Designing an antibody Fv against aq_668 from Aquifex aeolicus

The binder covers a surface of the uncharacterized protein aq_668 where helices, strands and loops bring together hydrophobic and charged side chains. Every structure and outcome here is computed, and none comes from an experiment.

Target sequence: MSSVKFLQNLKRINEEDLRNLMEKGETFVLYVRSERLYDKVKEIFDVDVVFPELAKSFEGIPFYWGDADELKELNVIPPSVLIFKEGKPVEFLQGIKTWAEYTRKLKESLLC

Starting binder: VH: EVTLKESGPALVKPTQTLTLTCTFSGFSLSTSSVNVGWIRQPPGKALEWLANINWGDIKYYNPSLKNRLTISKDTSKNQVVLTMTNMDPVDTATYYCARIAPDGDTVWGQGTMVTVSS VL: DIQMTQSPSSLSASVGDRVTITCLASEDISVWVAWYQQKPGKAPKLLIYAADFLGSGVPSRFSGSGSGTDYTLTISSLQPEDFATYYCQQLYSYPYTFGGGTKVEIK

Here is the predicted structure of the unmutated complex.
């Protein structure tokens, strides 16, 4: 089993779920990963591990995840962390980032 | 099935602005996100990437073209539009649009030839 | 900017030959390379994405390999319809640069 197990306490969403969240004008964070590419793209493990820790640090904001194959129309390179504010994407964080960069971007996007 | 078709003028005079349109079929820009790019190819030469617009309306441009490029979406017409200012004979090329899919099938339009001459 | 150095720029081969084309990226691009085939007067067609996945409807004689900076397109047994120009493109970071192309000609 891949490191997807670290996401077990976060809600997995598909494209219909994402569309609904956007239509409702929700503010949330979405992690897009790929199980199909897991063995080739080493950064997926790193983000699988760090994303739940980010979720614990930003309580009150929903953190979701999904597989790129179930979110095909996003057409982003896994792994990516996307920040949505009021139903609109405001930040695309491709690949593994430092804790400082993740937390800075989350604060900047959500406080403005 | 998704298809793309480029349209625009076949002939442009030097200094004029080129406007190219990429029209989608089998896919709706109003309800879906896409990653659409423009690529050009001078006769007998290699492919050159020009610009991309992703589904969040974040735009990326070839830095060697010094802000001559503007890319936008018109969701009401199901189109992506590229403008390129101050055209020069060296900009003579076939221009393609493409739905870029790094983890899947990238789909290209058939291309449109643009000649820049007096 | 990430530069893609494609080699050779041209080659001559016979039907049935094994053909190998390489691209070297100036930086680590993980696996994010696509390979395209282009025939005269036609748009490029996707052959390989993410270094080694076949595009839809692409014959199995085409294969890709590589990771990091070194990438290879292989045609295991060249067919008459394979005489074309081939391009690599990195899709890791903007600008999405192409290799210079490899023209495969009949011997």
């Amino acid at each position: 089993m891949s490191s997807v197990k670290f996401l077990q306490n976060l809600k997995r969403i598909n494209e219909e779920d994402l569309r609904n969240l956007m239509e409702k004008g929700e503010t949330f964070v979405l992690y897009v990963r790929s199980e199909r590419l897991y063995d080739k793209v080493k950064e997926i493990f790193d983000v699988d591990v760090v994303f739940p820790e980010l979720a614990k640090s930003f309580e009150g904001i929903p953190f979701y995840w999904g597989d790129a194959d179930e979110l095909k129309e996003l057409n982003v390179i896994p792994p990516s962390v996307l920040i949505f504010k009021e139903g609109k994407p405001v930040e695309f964080l491709q690949g593994i980032k430092t804790w400082a960069e993740y937390t800075r971007k989350l604060k900047e996007s959500l406080l403005c | 099935e998704v298809t793309l078709k480029e349209s625009g003028p076949a002939l442009v005079k030097p200094t004029q602005t080129l406007t190219l349109t990429c029209t989608f079929s089998g896919f709706s820009l109003s309800t879906s996100s896409v990653n659409v790019g423009w690529i050009r190819q001078p006769p007998g030469k290699a492919l050159e990437w020009l610009a991309n617009i992703n589904w969040g309306d974040i735009k990326y441009y070839n830095p060697s073209l010094k802000n001559r490029l503007t890319i936008s979406k018109d969701t009401s017409k199901n189109q992506v539009v590229l403008t390129m200012t101050n055209m020069d004979p060296v900009d003579t090329a076939t221009y393609y649009c493409a739905r870029i899919a790094p983890d899947g099938d990238t789909v290209w339009g058939q291309g449109t030839m643009v000649t820049v001459s007096s | 900017d990430i530069q893609m150095t494609q080699s050779p720029s041209s080659l001559s081969a016979s039907v049935g030959d094994r053909v190998t084309i390489t691209c070297l990226a100036s930086e680590d691009i993980s696996v994010w390379v696509a390979w395209y085939q282009q025939k005269p007067g036609k748009a490029p067609k996707l052959l390989i994405y993410a270094a080694d996945f076949l595009g839809s409807g692409v014959p199995s004689r085409f294969s890709g390999s590589g990771s990091g900076t070194d990438y290879t397109l292989t045609i295991s047994s060249l067919q008459p319809e394979d005489f074309a120009t081939y391009y690599c493109q990195q899709l890791y970071s903007y600008p999405y640069t192409f290799g210079g192309g490899t023209k495969v000609e009949i011997k």

Binder residues carry H: for the heavy chain or L: for the light chain, while target residues have no prefix. Numbering is sequential along each chain. Each trial mutates the reference, the best design so far, and is compared with it.

1. H:W55 in CDR-H2 rests against M22, L74, F84, P89 and F92, while L:S30 in CDR-L1 grazes V41. Is H:W55->L + L:S30->K a gain, a loss or a wash? A predicted wash, so the reference stays. Leucine keeps L74, P89 and F92, and lysine forms a salt bridge with E43. The bridge may offset the lost packing, or both changes may matter little.

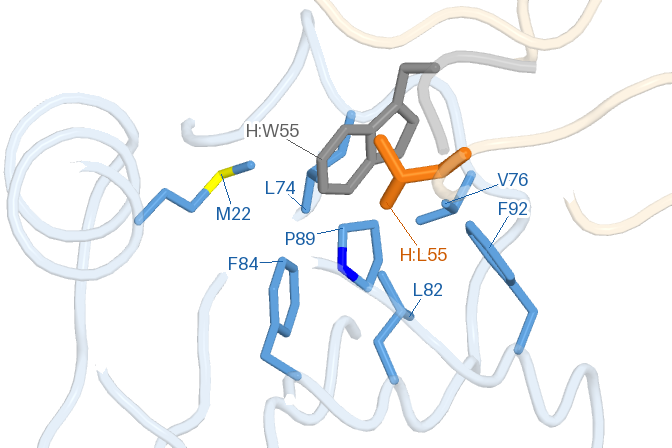
H:W55->L is shown with the old side chain gray, the new one orange, and target residues including M22, L74, F84 and F92 blue. Each close-up shows one of several predicted models, with close polar atoms joined by dashes; only those that persist from model to model count as bonds in the text.

2. L:A50 in CDR-L2 hydrogen-bonds to K40 through its backbone. Which way does binding move with L:A50->W? Sharply downward, by prediction, and the mutation is dropped. No reliable bound arrangement emerges, so contacts cannot explain the result. Tryptophan may simply be too bulky here.

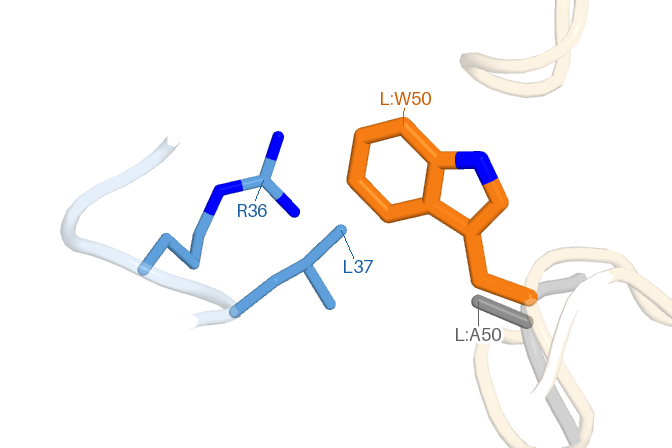
L:A50->W is shown with target residues R36 and L37.

3. H:G56 lightly brushes P89 and F92, and the backbone of L:Y92 in CDR-L3 hydrogen-bonds to Q94. Would H:G56->W + L:Y92->H loosen the binder's grip? No, the modelled grip stays about the same, and neither is kept. Tryptophan reaches M22, K88 and P89, while histidine retains Q94 and adds a hydrogen bond to E43. Neighbouring H:W55 loses M22, F84 and P89, suggesting that packing is traded with little net gain.

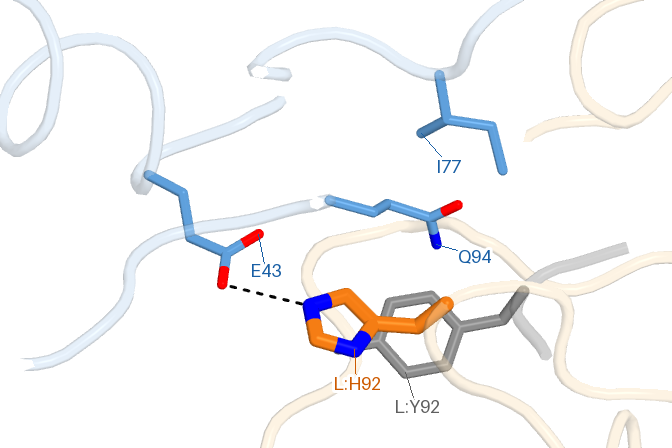
L:Y92->H is shown with target residues E43, I77 and Q94.

4. H:S33 in CDR-H1 hydrogen-bonds to the backbone of E73, and H:W55 covers the hydrophobic patch around L74. Does H:S33->G + H:W55->L raise, lower or preserve binding? It slightly raises predicted binding, and the pair enters the reference. Glycine only skims E73 and L74, while leucine holds L74, P89 and F92. These reduced contacts do not explain the gain, though glycine may let the loop settle more easily.

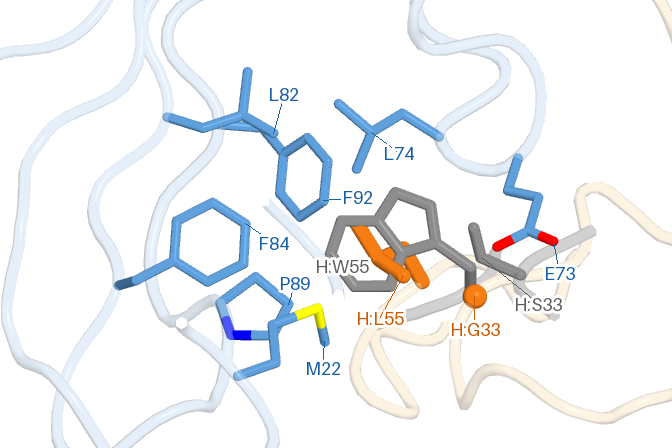
H:S33->G + H:W55->L is shown with target residues including E73, L74, P89 and F92.

5. H:A101 in CDR-H3 just reaches N75. Gain, loss or wash for H:A101->S? The prediction is a wash, so alanine stays. Serine hydrogen-bonds to N75, but that bond may only repay the cost of taking both polar groups away from water.

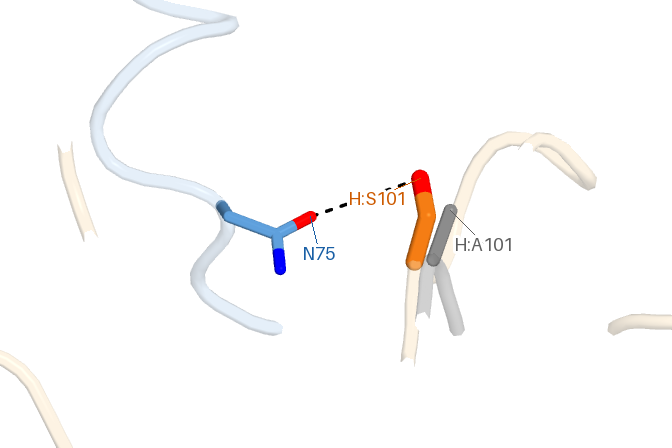
H:A101->S is shown with target residue N75.

6. L:W32 in CDR-L1 lies against the target loop residues L37, I77 and P78. In which direction does L:W32->L move binding? Downward in the prediction, so tryptophan stays. Leucine holds only I77, and new contacts from H:S32 to E73 and L74 do not compensate. The broad indole ring probably spans these loops as a smaller side chain cannot.

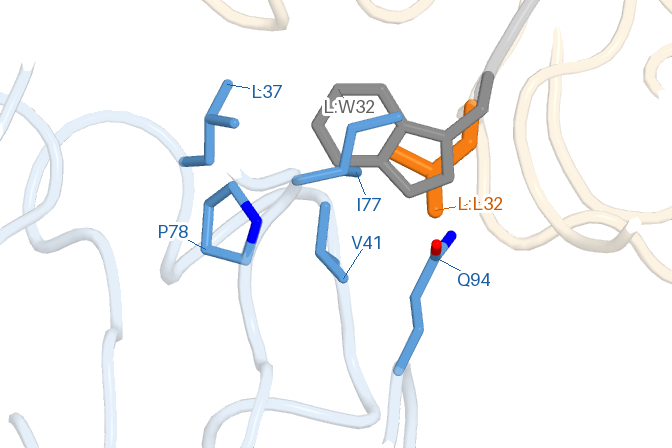
L:W32->L is shown with target residues including L37, I77 and P78.

7. H:P102 leans on I77, and L:V31 on K40. Would a variant with H:P102->W + L:V31->Y lose its grip? No, its expected grip is about the same, and the reference stands. Tryptophan contacts L37, A68, I77 and P78 and hydrogen-bonds to the backbone of V76, while tyrosine stays on K40. The contacts do not explain why this wider footprint brings no benefit.

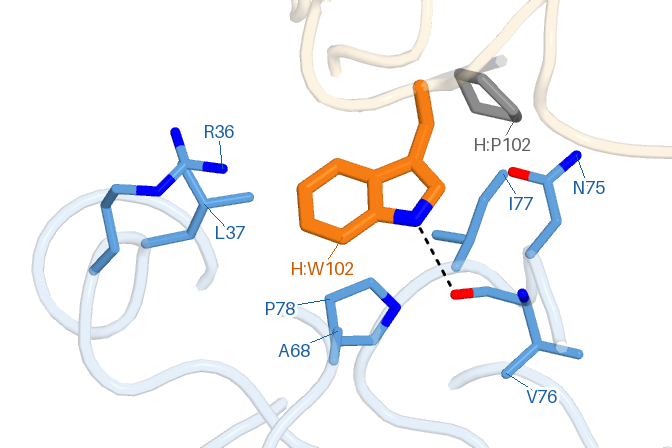
H:P102->W is shown with target residues including L37, A68, V76, I77 and P78.

8. H:L55 touches L74, P89 and F92, while L:S30 hardly meets V41. Is binding raised, lowered or preserved by H:L55->F + L:S30->R? Predicted binding is raised, and both mutations join the reference. Phenylalanine nestles against M22, E73, L74, F84 and P89, and arginine forms a salt bridge with E43. Fuller hydrophobic packing and charge pairing could each help, but this trial cannot separate them.

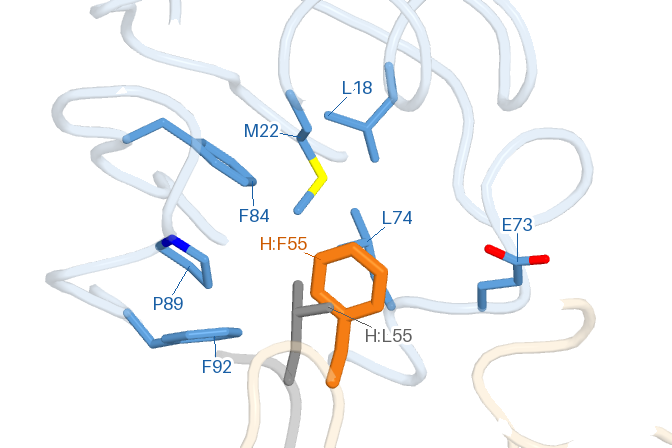
H:L55->F is shown with target residues including M22, L74, F84 and P89.

9. H:S32 grazes E73, and H:F55 occupies the patch around M22, L74 and F84. Is H:S32->I + H:F55->K a gain, a loss or a wash? A large predicted loss, and both are discarded. The binder can no longer be placed with confidence. Burying a charge among hydrophobic residues is a plausible cause, although isoleucine may contribute.

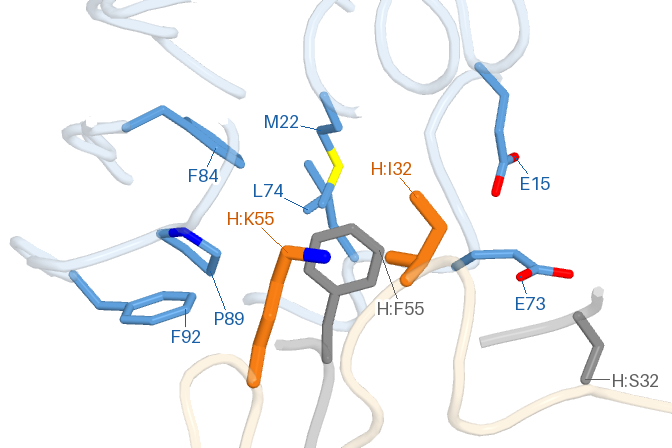
H:S32->I + H:F55->K is shown with target residues including M22, E73, L74 and F84.

10. H:T31 makes glancing contact with R19 and E73, and L:Y92 has its backbone bond to Q94. Where does binding go with H:T31->K + L:Y92->R? Slightly downward, as computed, so neither is kept. Lysine finds no lasting partner, while arginine retains Q94 and forms a salt bridge with E43. Since L:R30 already pairs with E43, another positive charge may add little.

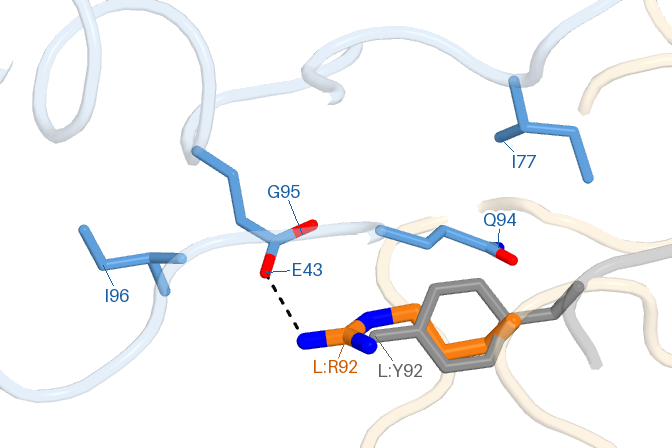
L:Y92->R is shown with target residues including E43 and Q94.

11. H:F55 contacts M22, E73, L74, F84 and P89. Would H:F55->M loosen the grip? Yes, the predicted grip loosens, so phenylalanine stays. Methionine keeps M22, L74 and P89 but loses E73 and F84. A rigid phenyl ring probably fits this patch better than a flexible chain.

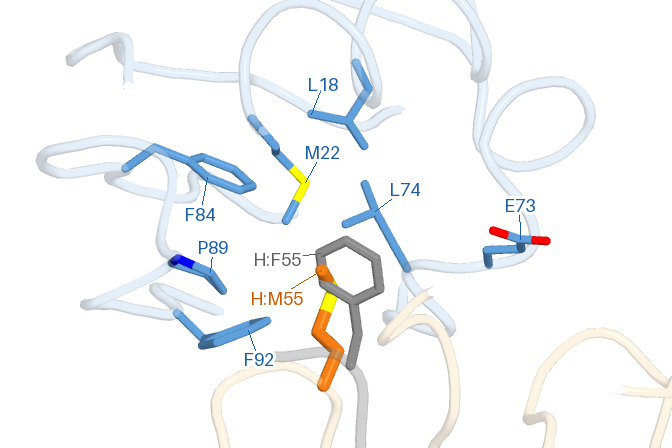
H:F55->M is shown with target residues including M22, E73, L74 and F84.

12. H:P102 rests on I77, and L:W32 spans L37, V41, I77 and P78. Does H:P102->Q + L:W32->M raise, lower or preserve binding? It greatly lowers modelled binding, and the reference stands. H:Q102 hydrogen-bonds to N75 and the backbone of A68, but methionine retains only I77. The lost tryptophan packing echoes trial 6, though removing proline may also slacken CDR-H3.

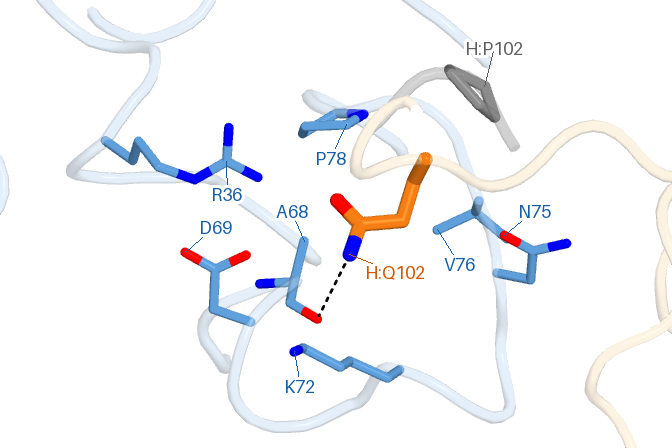
H:P102->Q is shown with target residues including A68 and N75.

13. H:Y60 has no stable contact with the target, while L:W32 covers L37, V41, I77 and P78. Which way does H:Y60->T + L:W32->Y move binding? Steeply downward in the prediction, so both are dropped. L:Y32 keeps V41 and I77 and hydrogen-bonds to the backbone of P78, but loses L37. Its smaller ring may be insufficient. H:T60 also lacks a partner, yet could act indirectly, as H:F55 loses F84 and P89.

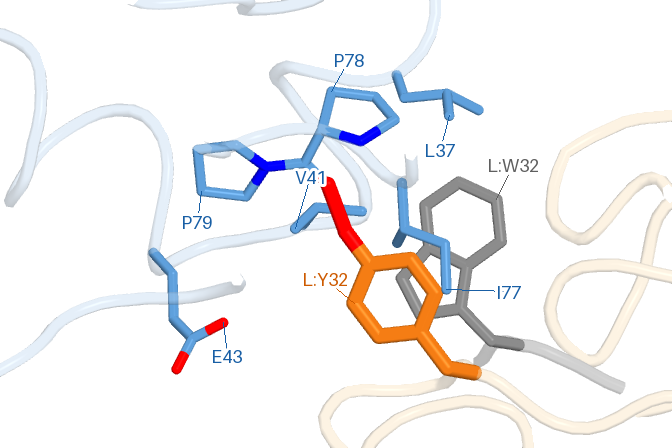
L:W32->Y is shown with target residues including L37, V41, I77 and P78.

14. H:S32 in CDR-H1 only brushes E73. Gain, loss or wash for H:S32->Y? A predicted gain, and this becomes the reference. Tyrosine lies against M22, E73 and L74 and hydrogen-bonds to E15. Elsewhere, H:D103 gains a salt bridge with R36. The ring probably extends the packing beside H:F55, while its hydroxyl suits the patch's polar rim.

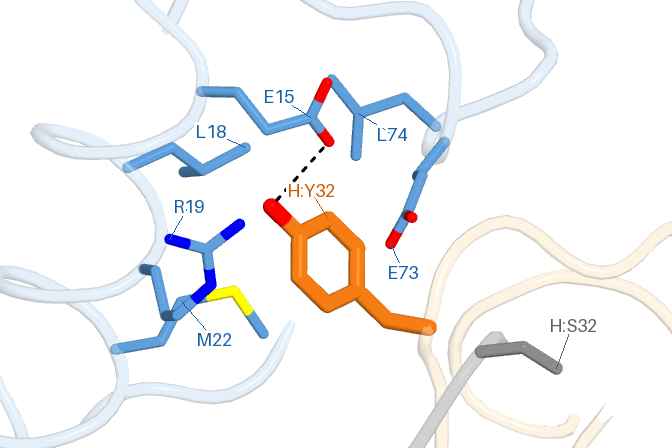
H:S32->Y is shown with target residues including E15, M22, E73 and L74, with the old binder laid onto the new pose.

The best design carries H:S32->Y + H:S33->G + H:W55->F + L:S30->R and is predicted to bind far better than the starting binder.

Final binder: VH: EVTLKESGPALVKPTQTLTLTCTFSGFSLSTYGVNVGWIRQPPGKALEWLANINFGDIKYYNPSLKNRLTISKDTSKNQVVLTMTNMDPVDTATYYCARIAPDGDTVWGQGTMVTVSS VL: DIQMTQSPSSLSASVGDRVTITCLASEDIRVWVAWYQQKPGKAPKLLIYAADFLGSGVPSRFSGSGSGTDYTLTISSLQPEDFATYYCQQLYSYPYTFGGGTKVEIK

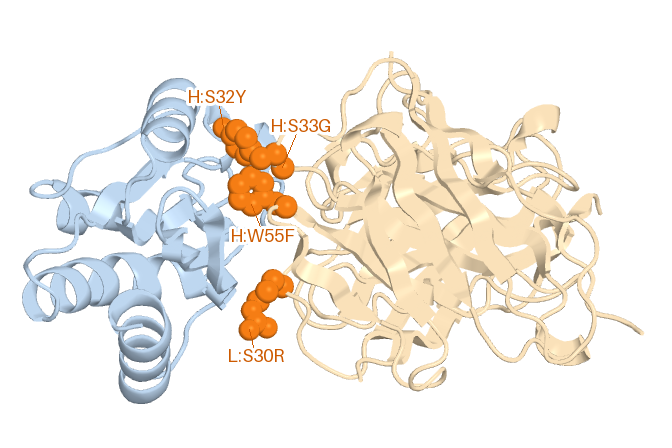
The whole final complex is shown with the target pale blue, the binder pale orange, and side chains that differ from the start as orange spheres.

The predictions favor aromatic side chains on two hydrophobic areas. Phenylalanine at H:55 covers M22, L74, F84, P89 and F92, joined by tyrosine at H:32, which also reaches E15. Tryptophan at L:32 spans L37, I77 and P78. These choices have the clearest support, because single mutations test each of them.

Around them, the favored design pairs L:R30 with E43, L:D52 with K40 and H:D103 with R36, and makes backbone hydrogen bonds from H:G33 to E73, H:I100 to N75 and L:Y92 to Q94. The separate value of these contacts is untested. The predictions argue against smaller side chains at L:32, tryptophan at L:50, and methionine or, less certainly, lysine at H:55. Extra hydrogen bonds or salt bridges do not by themselves ensure stronger predicted binding.